The target is a DUF3795 domain-containing protein. The site considered here is made mostly of loops, with a few residues from helices, and the binder is a 117-residue nanobody.

Target sequence: MEKSDIIDSIACCGLICRLCHLAGDCDGCRNTASKCSNHSDHWGGCYQRKCCRGRGIKGCWECGDFPCDKEMFDVTTHDLKIRACVRCIKEDGPERFVEYVLGNEKNGIRYGFRKDYDGLGSEEEVLRLLRIGKKNQ

Starting nanobody: QVQLVESGGGLVQAGGSLRLSCAASGIIFRELIMAWYRQDPGKQRALVARIFNRGSTDYDDSVKGRFTISRDNAKNTVHLQMNSLKPEDTAVYYCNAFIWDDMTSYWGQGTQVTVSS

Predicted starting complex, target first:
């Protein structure tokens, strides 16, 4: 899987759809093909995608009103991870964000739902895990 | 083992109001995305309103300003306040619970709403 494909799969909400358990059905909601919206169609449409398209922005990391409490930022199982991912993309850029995630995977820090970025106590803890990771000696 | 039980449906005249309720058991309610769907004869169920874990909401355009979804995580209930009802709101309404992890939906048995003109 090429790094550019992973970057292109970043959803408007900051999740990496190519690394998601839904990857069979979704290529990333900001891709031009828009086949990535199967999940959103099941739920009557995703707020973050609709909002970002209406504002003409690529994702919530370009929004001057971030953070908000809508939809994907209000899913208690992983909303801290989602919010932290948006902050990471905003502050460090999407290329660096993906580099963190892929580098952390090599060190045994797993991205998926209810894995190592979920279940932390704060957005700050998620950002620290992204940027620093665990020591792998 | 998961159960969703709807109540509050019935017959009402146009312009009237109904409040639908749904009680959930056998599942961790705070992790659910709760919704109300409607079904017209011969059609697929359609999303009416959806409420996320901490209270953010999404509505079908046809009910915005008239319907309000709410949840009580302490009582494991979700409600649909239906105001300014119209004959076209007549349908069977279903409570739905969705868990993100495995994309599983759970459904109630439905409650009839009939709006007479």
């Amino acid at each position: 899987m090429e790094k550019s494909d992973i970057i292109d799969s970043i959803a408007c909400c900051g999740l990496i759809c190519r690394l998601c358990h839904l990857a069979g059905d979704c290529d990333g909601c900001r891709n031009t093909a828009s086949k990535c919206s199967n999940h959103s169609d099941h739920w009557g449409g995703c707020y973050q995608r609709k909002c970002c398209r209406g504002r003409g922005i690529k994702g919530c990391w370009e929004c001057g009103d971030f953070p908000c409490d809508k939809e994907m930022f209000d899913v208690t199982t992983h909303d801290l991870k989602i919010r932290a991912c948006v902050r990471c993309i905003k502050e460090d850029g999407p290329e660096r964000f993906v580099e963190y995630v892929l580098g952390n995977e090599k060190n045994g820090i797993r991205y998926g739902f209810r894995k190592d970025y979920d279940g932390l106590g704060s957005e700050e803890e998620v950002l620290r895990l992204l940027r620093i990771g665990k020591k792998n000696q | 083992q998961v159960q969703l039980v709807e109540s509050g449906g019935g017959l009402v005249q146009a312009g009237g109001s109904l409040r639908l309720s749904c009680a959930a058991s056998g599942i961790i309610f705070r992790e659910l995305i709760m919704a109300w769907y409607r079904q017209d004869p011969g059609k697929q169920r359609a999303l009416v309103a959806r409420i996320f874990n901490r209270g953010s909401t999404d509505y079908d355009d046809s009910v915005k300003g008239r319907f309000t979804i709410s949840r009580d995580n302490a009582k494991n209930t979700v409600h649909l306040q239906m105001n300014s009802l119209k004959p076209e709101d007549t349908a069977v309404y279903y409570c739905n619970a969705f868990i993100w992890d495995d994309m599983t939906s759970y459904w109630g048995q439905g409650t009839q709403v009939t709006v007479s003109s």

All the structures and binding outcomes below come from computation, and none has been measured. Residues are numbered sequentially along each chain, not by an antibody scheme. Each variant edits the best nanobody so far, called the reference, and is compared with it. The first reference is the starting design, which has no reliable placement on the target.

## Variant 1: D58→R

The CDR2 edit D58→R is predicted to be beneficial. The nanobody now takes a defined pose, in which R58 forms a salt bridge with target E71 and a hydrogen bond to the backbone of target G45. A long, positive side chain probably suits this acidic neighbour better than aspartate does. This variant becomes the reference.

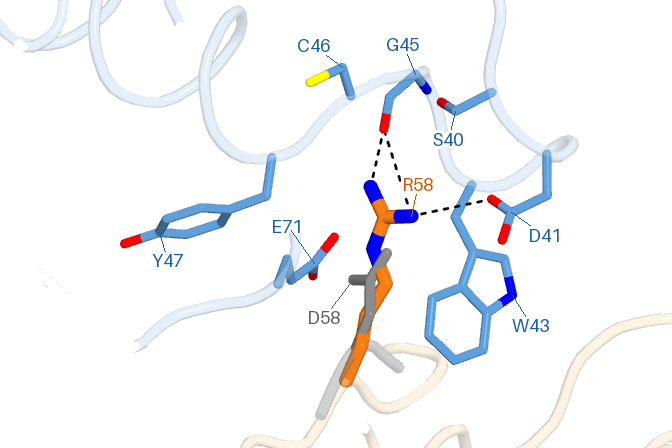
D58→R near target W43, G45 and E71, with the old side chain gray, the new one orange and target residues blue. These views use one predicted model apiece and draw its polar contacts as dashes; the text counts only contacts that most of the models share.

## Variant 2: R54→L, R58→K, D101→S

Predicted affinity falls sharply with R54→L and R58→K in CDR2 and D101→S in CDR3, and no dependable pose remains. In the reference, R54, R58 and D101 form salt bridges with target D79, E71 and R114, respectively. Lysine keeps its charge, but leucine and serine cannot form such pairs, which may explain the loss.

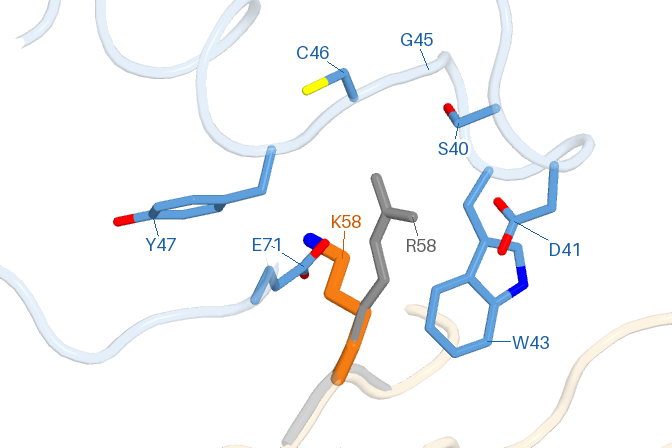
R58→K laid onto the reference pose, near target G45 and E71.

## Variant 3: I33→F, F52→H

Together, I33→F in CDR1 and F52→H in CDR2 are predicted to be strongly deleterious. In the reference, I33 only grazes target V75, while F52 rests against target E71, D74 and V75. The variant cannot be placed reliably, so crowding at 33 and poorer packing at 52 are only possibilities.

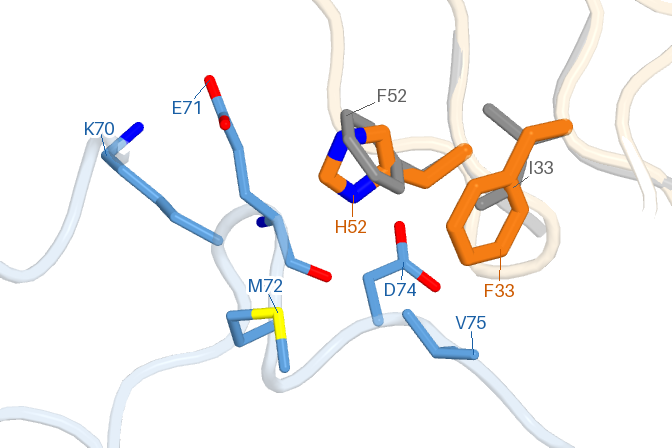
F52→H and I33→F laid onto the reference pose, near target E71, D74 and V75.

## Variant 4: F52→Y

With F52→Y alone, predicted affinity is much lower. Tyrosine adds just a hydroxyl to the ring that lay against target E71, D74 and V75, yet the pose becomes uncertain. The contacts do not explain why.

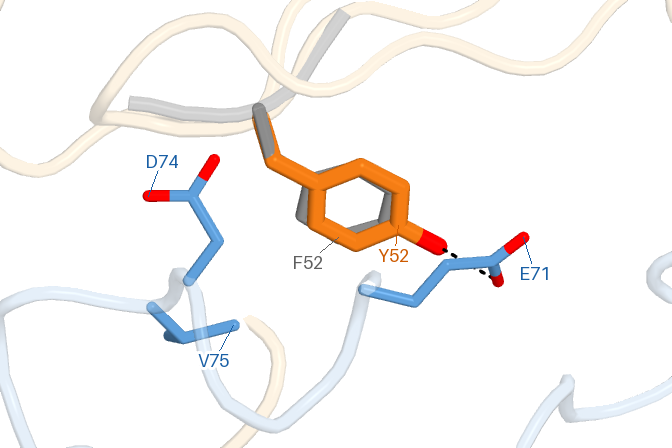
F52→Y beside target E71, D74 and V75.

## Variant 5: D101→G, M103→R, S105→D

Predicted affinity rises with the CDR3 edits D101→G, M103→R and S105→D. Glycine keeps the backbone hydrogen bond to target H21 but gives up aspartate's bonds to target T77, H78 and R114. In exchange, two positions with no lasting contact now engage: R103 lies against target L22 and forms a salt bridge with target D25, and D105 hydrogen-bonds to target H42. These gains plausibly outweigh the losses, though no single edit can be credited. All three enter the reference.

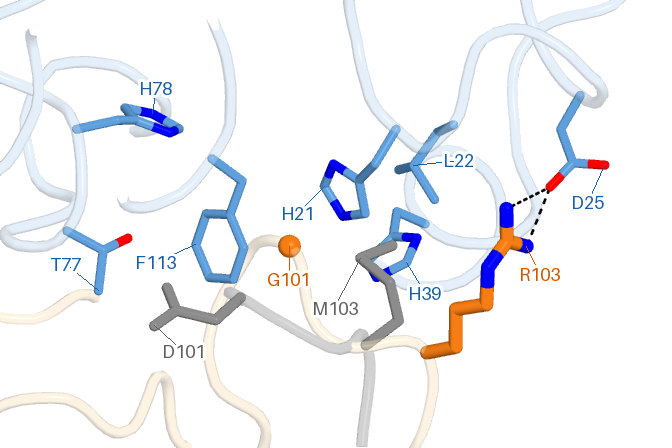
D101→G and M103→R among target H21, L22, D25, T77 and H78.

## Variant 6: R54→S

R54→S is predicted to be highly deleterious, and leaves the nanobody without a settled position. R54 lay along target D74 and T76 and formed a salt bridge with target D79. Serine could still offer the backbone hydrogen bond to target D74, so arginine's reach and charge are probably what matter.

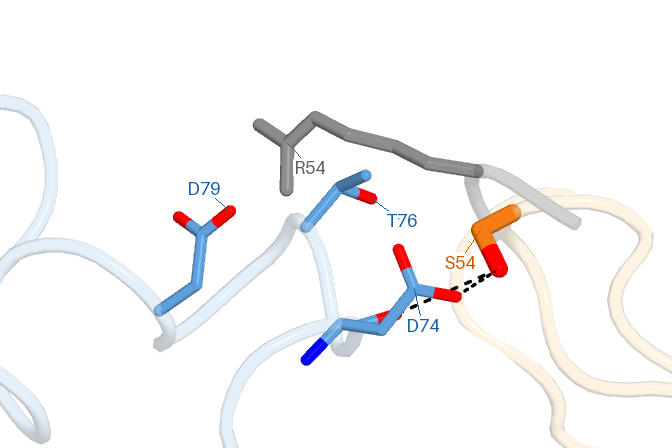
R54→S near target D74, T76 and D79.

## Variant 7: I99→L, G101→L

Combining I99→L and G101→L in CDR3 gives far lower predicted affinity. Position 99 loses its glancing contacts with target T77, F113 and R114. L101 presses against the last two, but the backbone bond to target H21 disappears. Elsewhere, binder I33 leaves target V75 and binder N53 loses a hydrogen bond to target T76, suggesting that the leucines shift the wider interface.

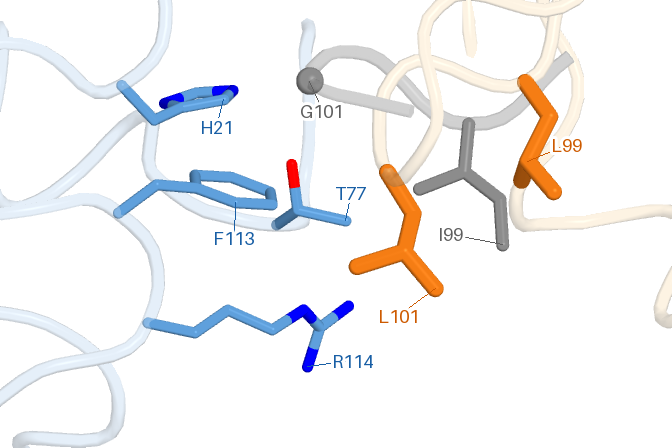
G101→L and I99→L near target H21, T77, F113 and R114.

## Variant 8: F52→H, N53→Q, G101→S

Predicted affinity falls steeply under F52→H, N53→Q and G101→S. In the reference, F52 touches target W43, E71, D74 and V75, while N53 hydrogen-bonds to target D74 and T76. A more polar ring and a longer amide might spoil this close CDR2 fit. With no trustworthy pose, their effects cannot be separated from that of serine at 101.

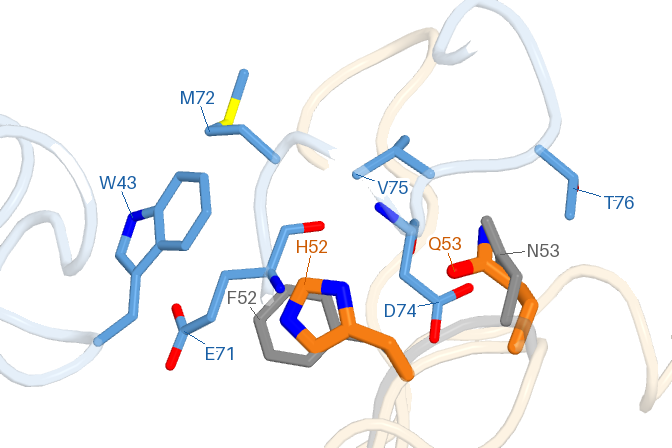
F52→H and N53→Q near target W43, E71, D74, V75 and T76.

## Variant 9: F52→Y, G101→Y

The pair F52→Y and G101→Y is predicted to be severely deleterious. No clear binding mode remains to preserve the ring packing at 52 or the backbone bond from 101 to target H21. A large ring may not fit where glycine sat, but variant 4 makes F52→Y a suspect too.

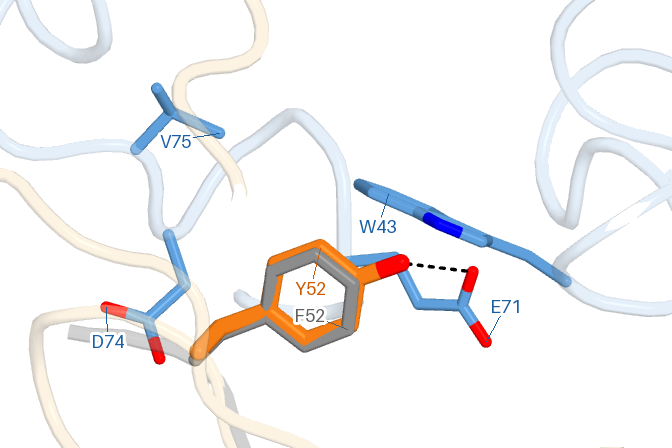
F52→Y beside target W43, E71, D74 and V75.

## Variant 10: R50→S, G101→V

R50→S in CDR2, with G101→V, makes predicted affinity much lower. S50 still touches target W43 but lacks arginine's hydrogen bond to the backbone of target H42. V101 keeps the bond to target H21 and adds packing against it and target F113. However, binder I33, N53 and R58 lose contacts with target V75, T76 and G44, respectively, and the new packing apparently cannot compensate.

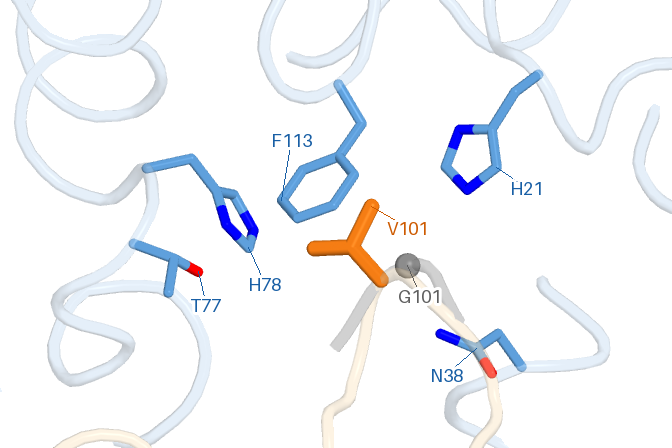
G101→V near target H21, H78 and F113.

## Variant 11: F52→I, G101→N

With F52→I and G101→N, predicted affinity falls a long way and the placement is unresolved. Isoleucine is hydrophobic but lacks the flat ring that met target W43 and V75. Asparagine adds bulk where only the backbone bonded to target H21. Either edit could be responsible.

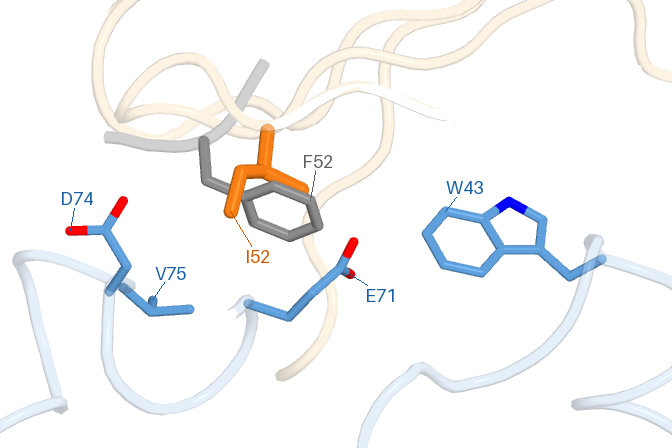
F52→I beside target W43, E71, D74 and V75.

## Variant 12: W100→T, R103→W

The CDR3 edits W100→T and R103→W are predicted to be deleterious. W100 spanned target W43, M72, V75 and H78, of which the small threonine reaches only W43. W103 sits against target L22 and H39 but cannot form the salt bridge to target D25. At target T76, binder R30 gains a backbone hydrogen bond while binder N53 loses a hydrogen bond. Reduced packing and the lost charge pair are both likely costs.

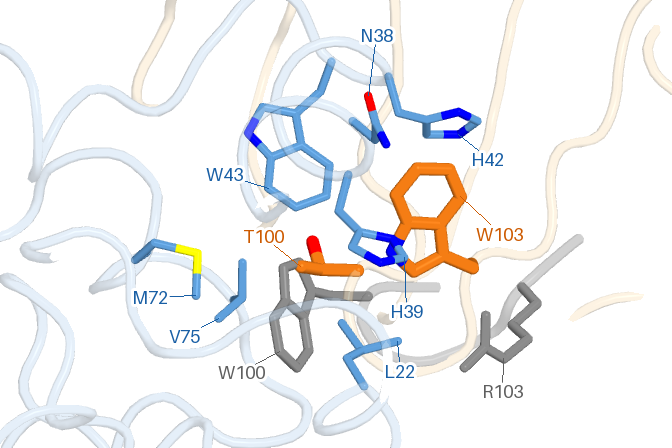
W100→T and R103→W among target L22, H39, W43, M72 and V75.

## Variant 13: F52→P, R58→L, R103→G

Predicted affinity is far lower after F52→P, R58→L and R103→G, and no convincing pose emerges. The edits remove the ring at 52, the salt bridges to target E71 and D25, and R58's hydrogen bonds to the backbone of target W43, G44 and G45. Any of these losses could contribute.

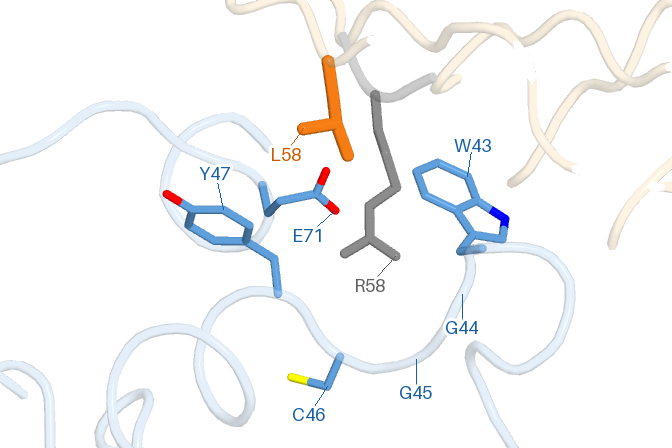
R58→L near target W43, G44, G45 and E71.

## Variant 14: R58→D, R103→F

R58→D with R103→F is predicted to be strongly deleterious. D58 touches target W43 but loses the hydrogen bonds to that loop and puts a negative charge near target E71, which now pairs with binder R50. F103 keeps contact with target L22 without the salt bridge to target D25. Packing alone seems a poor substitute for complementary charge.

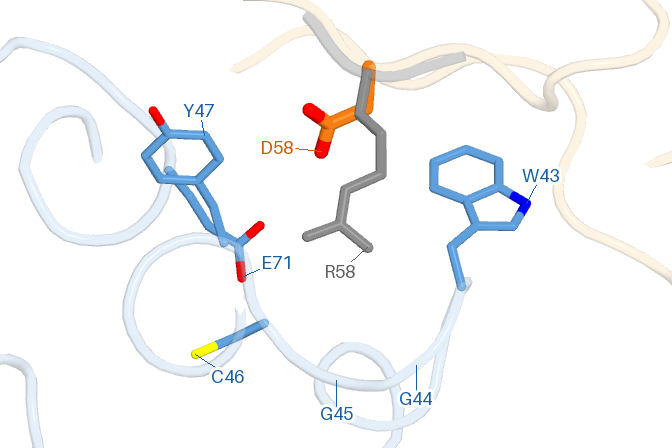
R58→D near target W43, G45 and E71.

## Variant 15: F52→Y, G55→H

Predicted affinity is higher with the CDR2 edits F52→Y and G55→H. Y52 still lies against target E71, D74 and V75, trades target W43 for H39, and adds a hydrogen bond to target E71. H55 keeps glycine's backbone bond to target D74. Binder S56 gains contact with target K70 but loses a hydrogen bond to target D74, and binder W100 reaches target N38.

Since tyrosine also appears in variants 4 and 9, its new bond is not a sufficient explanation. Its value may depend on the surrounding residues, and G55→H is never tried alone. Both edits enter the reference.

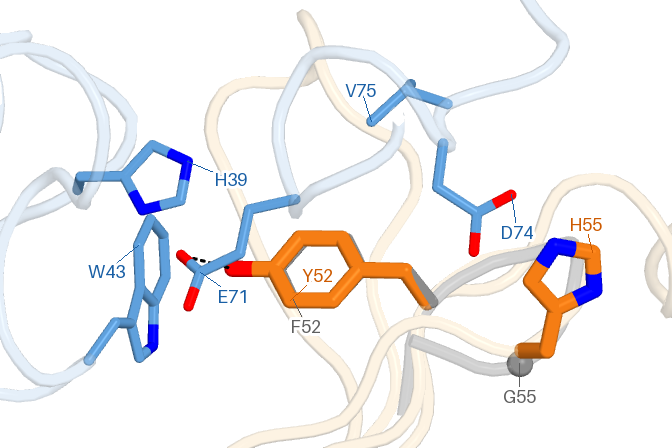
F52→Y and G55→H near target H39, W43, E71, D74 and V75.

## Variant 16: N53→Y

N53→Y is predicted to be roughly neutral. Tyrosine stays against target T76 but loses asparagine's hydrogen bonds to target D74 and T76 and its contact with target V75. Binder R30 now also touches target T76, so packing may offset the lost bonds. The reference keeps N53.

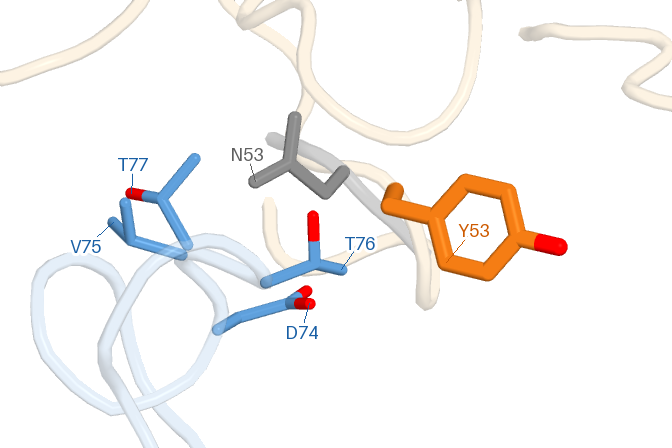
N53→Y near target D74, V75, T76 and T77.

## What this target wants

The best design is variant 15, carrying F52→Y, G55→H, D58→R, D101→G, M103→R and S105→D. Its predicted affinity is far higher than the starting design's, although the modelled interface is only moderately certain.

Final nanobody: QVQLVESGGGLVQAGGSLRLSCAASGIIFRELIMAWYRQDPGKQRALVARIYNRHSTRYDDSVKGRFTISRDNAKNTVHLQMNSLKPEDTAVYYCNAFIWGDRTDYWGQGTQVTVSS

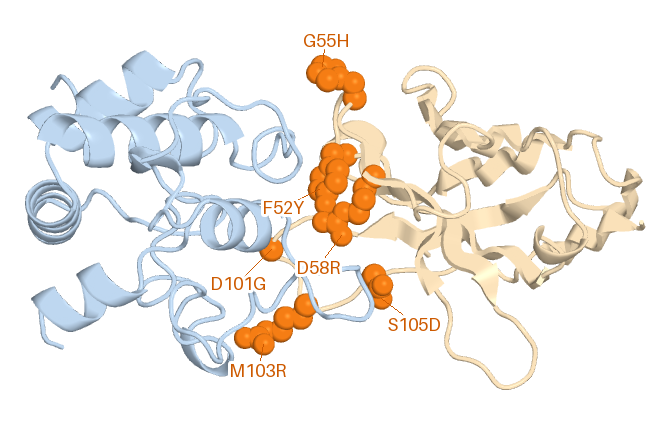
The whole final complex, with the target pale blue, the binder pale orange and side chains that differ from the start as orange spheres.

The predictions favor long, positive side chains facing the target's acidic residues: binder R54 at target D74 and D79, R58 at target E71, and R103 at target D25. Single edits support the first two, while the evidence for R103 comes from combinations. Binder E31 supplies the opposite charge for target R114.

They also favor aromatic packing at binder positions 52 and 100, with tryptophan at 100 and either phenylalanine or tyrosine at 52, the latter succeeding only alongside H55. The backbone of binder residues 53 to 56 hydrogen-bonds to target D74, and position 53 accepts asparagine or tyrosine. Glycine is the best-supported choice at 101, though it is never edited alone.

The edits to avoid, by these predictions, are those that remove the arginines at 50, 54, 58 or 103, put an acid beside target E71, replace the ring at 52 with histidine or a nonaromatic residue, shrink W100, or add hydrophobic bulk at 101.